The target is 2,3-diphosphoglycerate-dependent phosphoglycerate mutase from Hyphomicrobiales.

Target sequence (possibly a single domain): MRDVLLLIRHGQTDWNLEGRFQGAREVPINAVGREQARRNGRVLPSLLGEHDWQFVASPLGRAQETMRIILENAGRPDQPFVTHDPLKEVCFGAWEARTLKELREADPEAVATRKRDKWNYVPPEGESYAMLAERFGEWFKTRQGRHVIVAHGGITRVALHLLSGMPSASVPQFFIPHDRIIAILDGKALVI

Starting minibinder: MRKKYKKWSKKELKKLEKKIEKRFGGNVKLKDVDGYLIYYVFKPPSRSWILALIKYIRKNGKN

Computed backbone of the complex, before any changes:
Amino acid sequence: MRDVLLLIRHGQTDWNLEGRFQGAREVPINAVGREQARRNGRVLPSLLGEHDWQFVASPLGRAQETMRIILENAGRPDQPFVTHDPLKEVCFGAWEARTLKELREADPEAVATRKRDKWNYVPPEGESYAMLAERFGEWFKTRQGRHVIVAHGGITRVALHLLSGMPSASVPQFFIPHDRIIAILDGKALVI
Amino acid sequence: MRKKYKKWSKKELKKLEKKIEKRFGGNVKLKDVDGYLIYYVFKPPSRSWILALIKYIRKNGKN
Repeated sequence: MRDVLLLIRHGQTDWNLEGRFQGAREVPINAVGREQARRNGRVLPSLLGEHDWQFVASPLGRAQETMRIILENAGRPDQPFVTHDPLKEVCFGAWEARTLKELREADPEAVATRKRDKWNYVPPEGESYAMLAERFGEWFKTRQGRHVIVAHGGITRVALHLLSGMPSASVPQFFIPHDRIIAILDGKALVI
Repeated sequence: MRKKYKKWSKKELKKLEKKIEKRFGGNVKLKDVDGYLIYYVFKPPSRSWILALIKYIRKNGKN
């Protein structure tokens, strides 16, 4: 039996709207983000079938609130979920709270260097997508069965790479919607 | 790591798109990302439809 993975990005935050790097910072979802979570909650039951699912989230508040809203709108208000530290967003370190425009004005060479190789670039005090893929991959190797994961754009990107083969050069540029569910099944990826 | 996934020809993509459209209508669109195929699902009409699509993609899809 081949396991199915359902990945859901946390709802929109004001920093998403403003184009600010978030990483490990605690930023709550906004009103649009709550509606995105409600939509995903309404769709989720169609994907669960009659199987048992493990519900897991990033420990960051925006992911946990998104999961709670999803579960309420999926008719599962009492469904427990657990958090796992490896599901945290990629850490952007010193780039957190800043926009790309602000960073380009302050350090245009750093921005240009990242643009040439987003997969391997490490912001000061941060981590690369390659490092994120390593910690997500090691966590995922410990898992059995079907999972519903509520996490982040970075986590979803590295999962697409590791589990469905999206090229690492393409992954950082791939847009992860807040209002859709990504299903990975037998190396194929659907956006639902 | 070396590329694991075969790059689709335009002809093969069109053939798969045609089969999916015939079976599931215009609610599924395929997108090619540098030789990687992803399936976008829009407004699924029912649970049974989405489960049938998932089963079909597992059996007949590419990546």

All structures and binding outcomes here are computed predictions, with no measured affinities behind them.

The first step is V33R/Y39M/K62L. Of the two, the starting design and this variant, the predicted better binder is the starting design, by a wide margin. Y39, on the binder's second strand, lies against target K188 and L190 and makes backbone hydrogen bonds with A189 and V191. Methionine keeps the L190 and V191 links but loses the others, and the binder settles differently. In the binder's first strand, R33 still meets target F174, while loop position 62 only grazes target K188 either way. Weaker strand pairing is a plausible cause, though the swaps aren't separated.

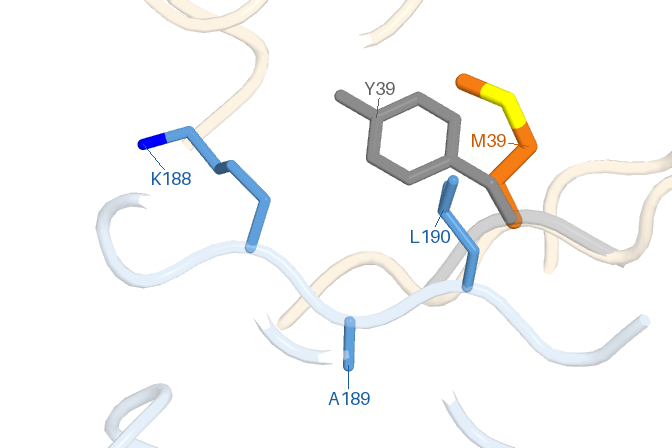
Y39M beside target K188, A189 and L190, with the old side chain in gray, the new one in orange and target residues in blue. The close-ups each come from a single predicted structure, whose polar contacts are dashed; the text counts only contacts that most of the models share.

With L51A/I54V/N63L introduced into the starting design, predicted affinity falls. In the binder's second helix, A51 gives up a faint touch on target S46, while V54 rests on target L185. At the tail, leucine cannot replace the hydrogen bond from N63 to the target's G187 backbone. The binder also moves, and its R58 loses contact with target R2 and L185, so blame is hard to assign.

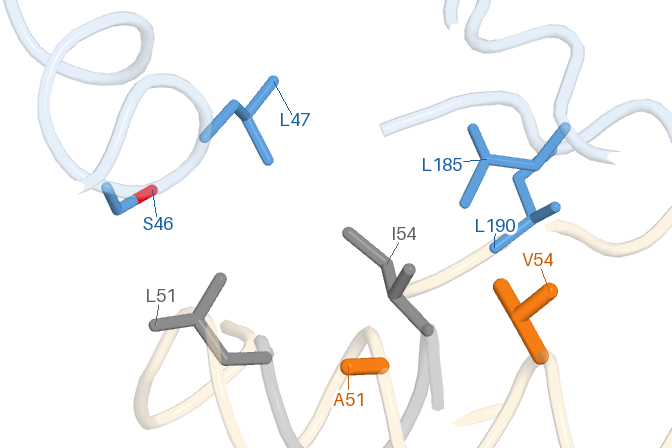
I54V and L51A with target S46, L47, L185 and L190.

After P45V, the binder is predicted to hold the target more tightly than the starting design does. The proline, in the loop before the second helix, has no lasting contact. Valine nestles against target I192 and makes a backbone hydrogen bond to target S46. Unlike proline, it has a backbone NH and leaves the loop freer to adjust, which may explain the gain. As the binder repositions, its Y5 reaches target P167 and its V33 reaches M166. This variant becomes the current lead.

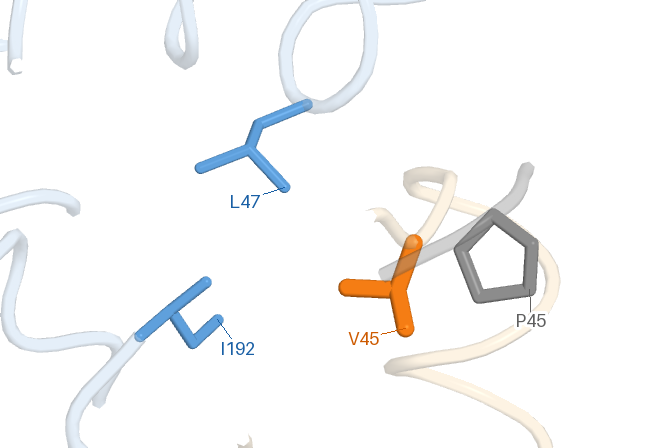
P45V near target L47 and I192, with the old binder overlaid on the new pose.

Next is Y39E, which honestly looks like a big step backward in the model. Glutamate still touches target L190 and pairs with V191, but the backbone bond to A189 goes, as it did with methionine. Binder R47 also loses its hold on target S46, L47 and H51. Tyrosine suits β-strands and offers leucine a broad, nonpolar face, so I suspect it steadies this pairing in a way neither flexible replacement can.

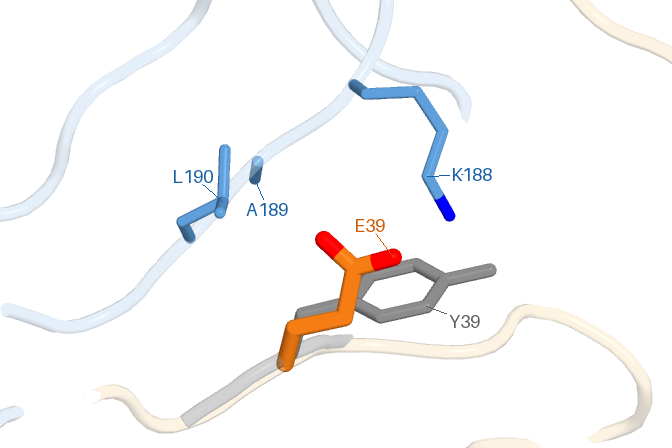
Y39E alongside target K188, A189 and L190.

If K3S/Y5M/F42D is made, the binder is expected to bind worse than the current lead. All are loop positions, and binder residue 3 stays clear of the target. Binder Y5 touches target G165 and P167 and hydrogen-bonds to the G165 backbone, whereas methionine keeps only P167. Binder F42 leans on target R180, but aspartate makes no stable contact despite its complementary charge. Losing either ring could account for the drop.

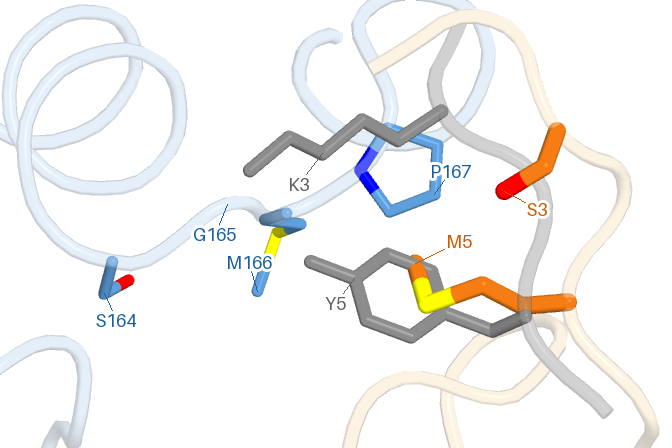
Y5M and K3S with target S164, G165, M166 and P167.

The V41W variant's predicted grip on the target is looser than before. V41, on the second strand, fits against target I192 and makes backbone hydrogen bonds with R180 and V191. Tryptophan retains only the V191 pairing, and binder I38 comes away from target A189 and V191. The indole is probably too bulky for a site that a small, β-branched side chain fills well.

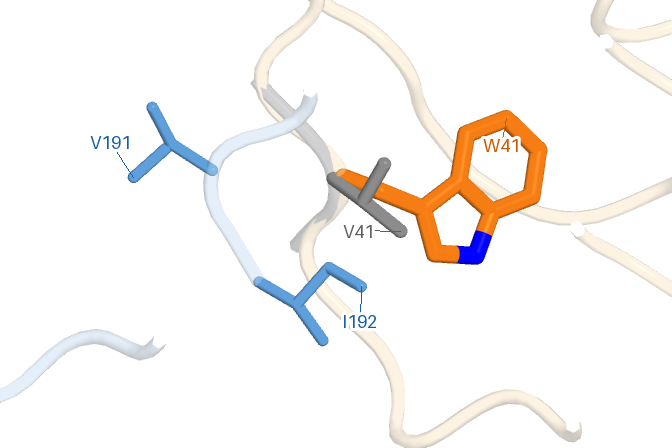
V41W next to target V191 and I192.

Between the current lead and R2H/F42L/I50Y, the model favors the lead. Near the binder's N-terminus, H2 trades a contact with target A169 for ones with L162, L163, S164 and G187. Binder L42 lets go of target R180. In the second helix, I50 sits among target L47, L190 and I192; tyrosine adds S46 but loses L190. The binder shifts and its V45 loses its contacts, perhaps because the larger ring crowds this hydrophobic patch, though no swap is tested alone.

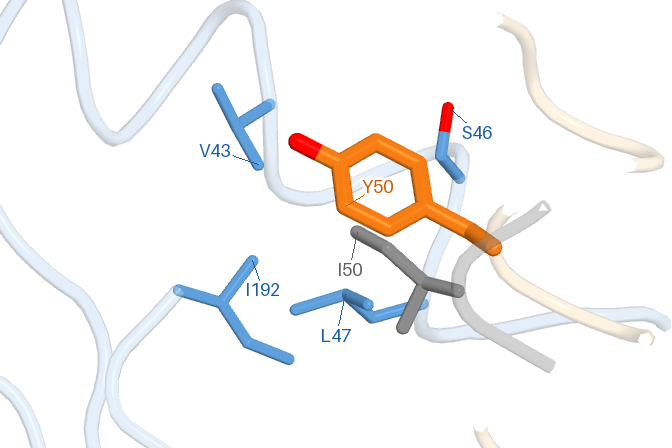
I50Y among target V43, S46, L47 and I192, with the old binder overlaid on the new pose.

With V45I introduced, computed affinity drops. Isoleucine keeps the contact with target I192 and adds L47, but the backbone hydrogen bond to target S46 disappears, as does the contact between binder V41 and target I192. The loop seems to have room for valine and little more.

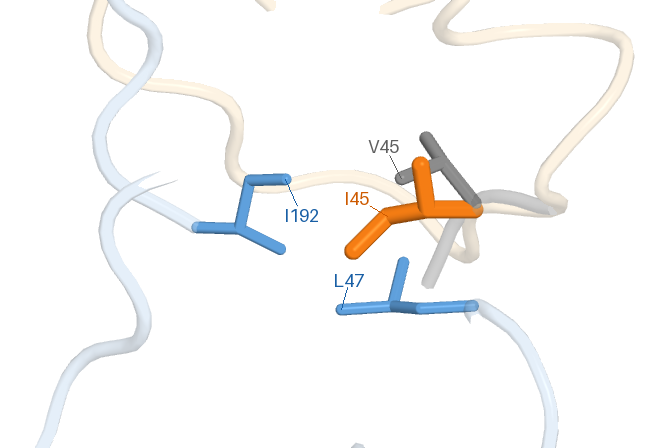
V45I beside target L47 and I192.

After Y40K, the modelled hold on the target is looser than the current lead's. Y40, on the second strand, covers target V191, which lysine only brushes. Binder I38 also slides from target A189 and V191 toward M166. A flexible, charged side chain is likely a poor substitute for a ring over this nonpolar spot.

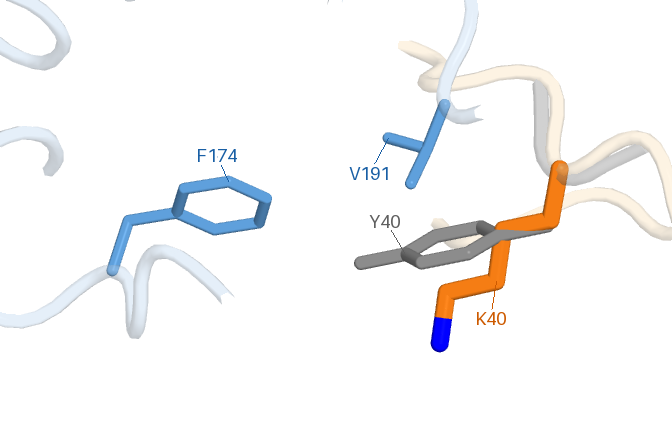
Y40K with target F174 and V191.

The R58A mutant looks like a step backward in the prediction. R58, late in the second helix, forms a salt bridge with target D186. Alanine has neither the charge nor the reach, and merely skims target K188. Binder Y36 also loses hydrogen bonds to the target's S164 and A189 backbone. The simplest reading is that the salt bridge helps anchor this end of the helix.

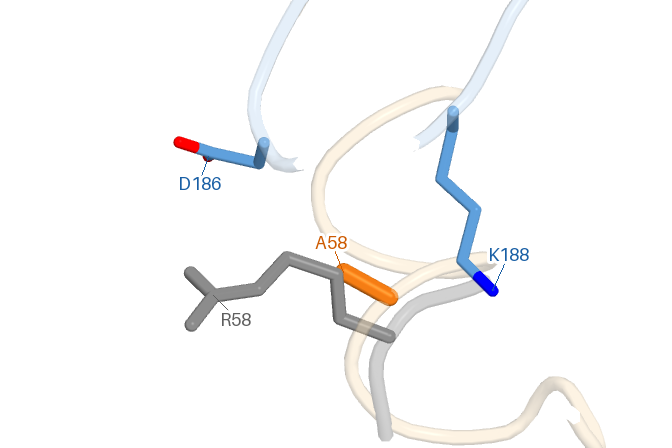
R58A near target D186 and K188.

If R2K/I57Y/K62A is made, predicted binding gets worse. Binder K2 loses the arginine's contact with target A169, and binder position 62 is out of contact either way. In the second helix, Y57 touches target K188 just as isoleucine does, so the extra bulk finds no new partner. Binder Y5 leaves target P167, and binder I38 leaves A189 and V191. The contacts don't single out a culprit.

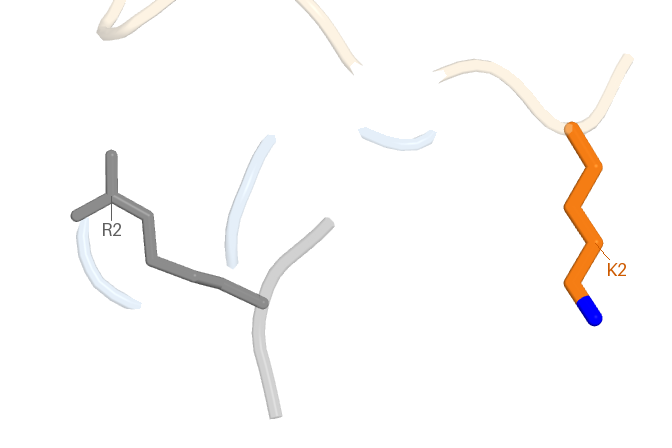
R2K, with the old binder overlaid on the new pose and no target residue near enough to draw.

The Y40N variant's computed grip is much looser than the current lead's. Like lysine, asparagine hardly reaches target V191. This time the binder also moves, and its I38 loses target A189. Both results suggest that position 40 needs a substantial nonpolar surface. Asparagine is short and a poor strand former, which may be why it costs more.

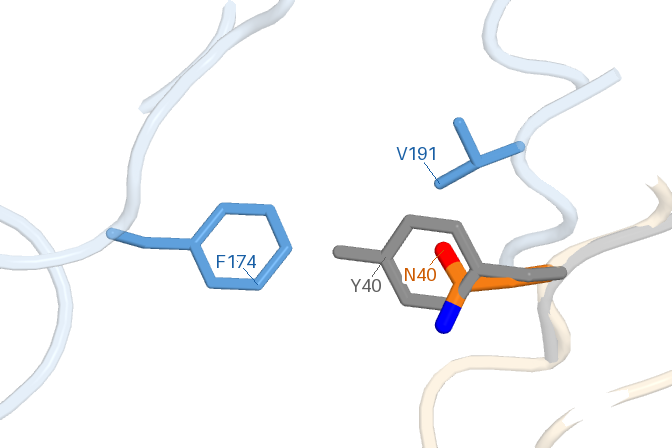
Y40N with target F174 and V191.

Of the current lead and F42Y/R47Y/I57A, the predicted better binder is the variant. Binder Y42 keeps a ring on target R180, and binder A57 still touches K188. The big change is at binder position 47, at the start of the second helix. Arginine there makes a salt bridge with target D3 but sits close to the like charge of R146. Tyrosine gives up the bridge, hydrogen-bonds to R146 and nestles among target V4, L47, H51 and W53, keeping the backbone bond with target S46. Better packing and relief of repulsion probably explain the gain, though R47Y isn't isolated. All three swaps carry forward into the new lead.

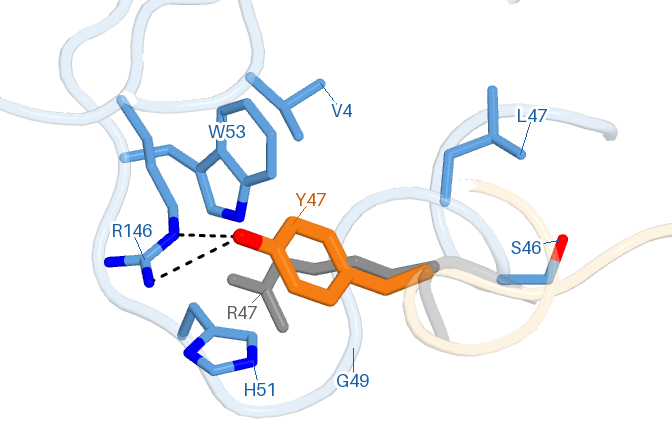
R47Y among target V4, S46, L47, G49, H51, W53 and R146.

With I38V/S46T/I54A introduced, predicted affinity holds steady. On the binder's second strand, V38 keeps target F174 but loses M166. The binder's loop residue T46 only grazes target S46 and L47. Binder A54 retains target L185 while giving up K188 and L190, and binder I50 trades I192 for L185. These losses appear tolerable together, but the current lead stays.

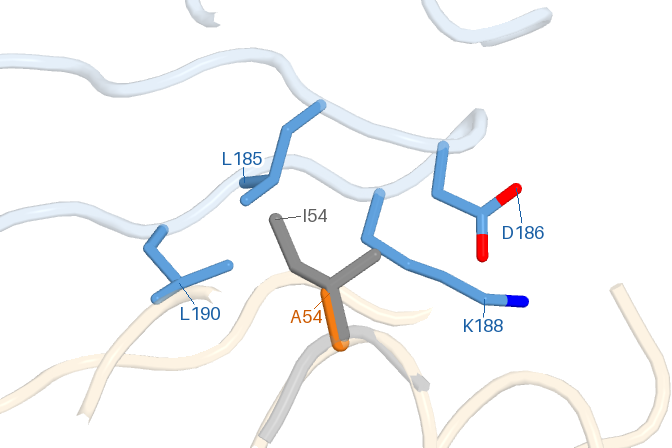
I54A with target L185, D186, K188 and L190.

After V41L, the binder is expected to hold on more loosely than the current lead. Leucine keeps the same contacts with target L190 and I192 and the same backbone bonds with R180 and V191, so the contacts don't explain this one. Given the tryptophan result, my guess is that valine's compact, β-branched shape suits the strand best.

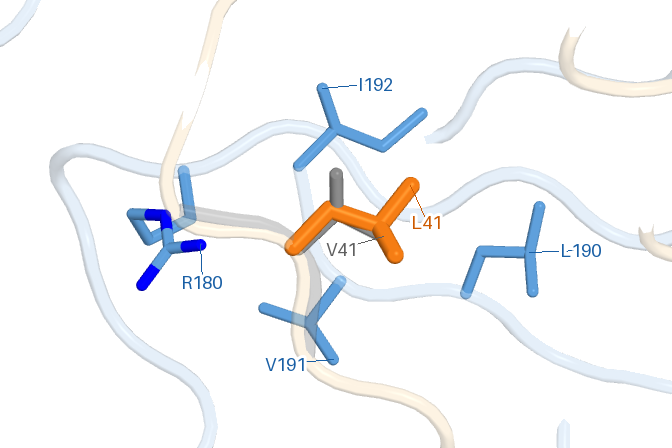
V41L beside target R180, L190, V191 and I192.

Honestly, S46T alone looks like a wash in the model. Serine and threonine at this binder loop position both make only glancing contact with target S46, so the added methyl group has little to work with. The swap isn't kept.

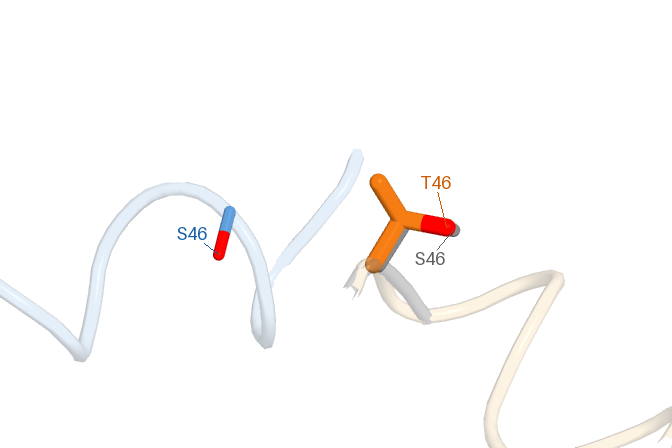
Binder S46T near the target's own S46.

If I54A is made alone, the binder should bind about equally well, by prediction. Alanine in the second helix again keeps target L185 and loses K188 and L190. Binder I38 regains target A189 and V191, while binder Y36 gains P167 but loses hydrogen bonds to the S164 and G187 backbone. Bulk at position 54 seems dispensable, and the current lead is unchanged.

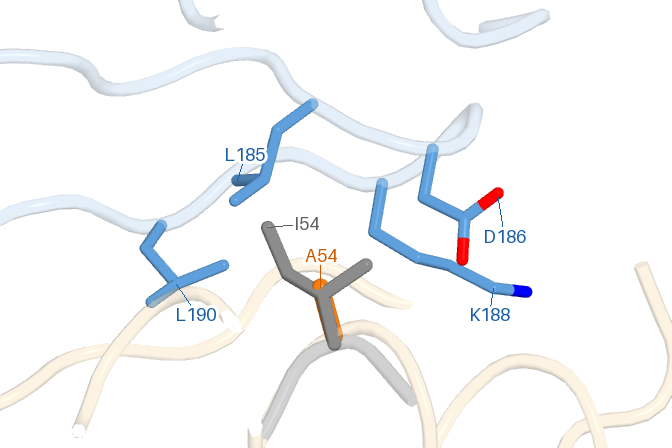
I54A alongside target L185, D186, K188 and L190.

The A57K variant's predicted grip is looser than before. Alanine in the second helix rests against target K188, whereas lysine makes no lasting contact. Binder Y42 also leaves target R180, and binder I54 leaves L190. Isoleucine, tyrosine and alanine all touch K188 from here, so repulsion between the lysines is a likelier explanation than size.

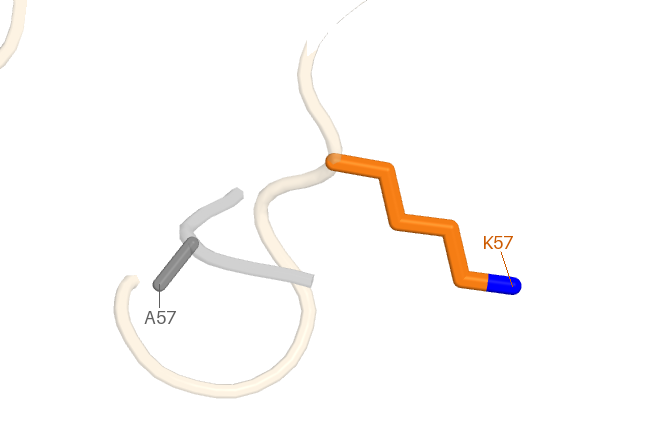
A57K, with the old binder overlaid on the new pose and no target residue near enough to draw.

The best design overall is the start plus F42Y/P45V/R47Y/I57A, which is predicted to bind better than the original, with a confidently modelled interface.

Final sequence: MRKKYKKWSKKELKKLEKKIEKRFGGNVKLKDVDGYLIYYVYKPVSYSWILALIKYARKNGKN

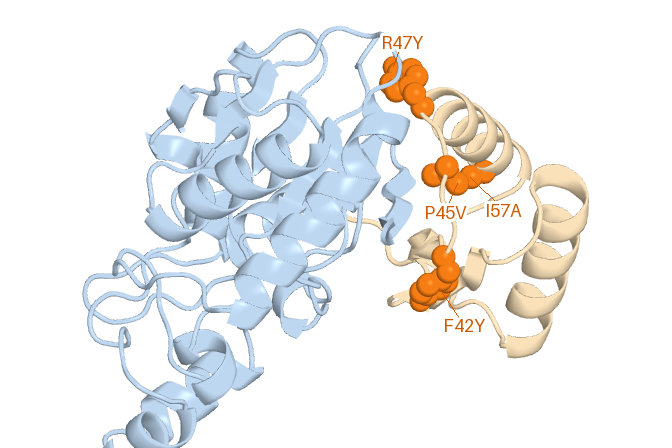
The final complex, with the target in pale blue, the binder in pale orange and side chains that differ from the start as orange spheres.

For this target, the predictions favor a binder strand paired with the target's A189–V191 stretch, carrying tyrosines at 39 and 40 and a compact valine at 41. Beside it, they favor valine at binder position 45 against target I192 and, less certainly, tyrosine at 47 among target V4, L47, H51, W53 and R146. They also favor arginine at 58 opposite target D186. Grouped swaps give weaker support for keeping binder Y5 near target P167, a ring at 42 against R180, and I50 on the L47/L190/I192 patch. Binder positions 46 and 54 tolerate the modest swaps tried alone. The things to avoid, going by the models, are flexible or polar replacements at 39 and 40, extra bulk at 41 or 45, proline at 45, and positive charge facing target K188 or, probably, R146.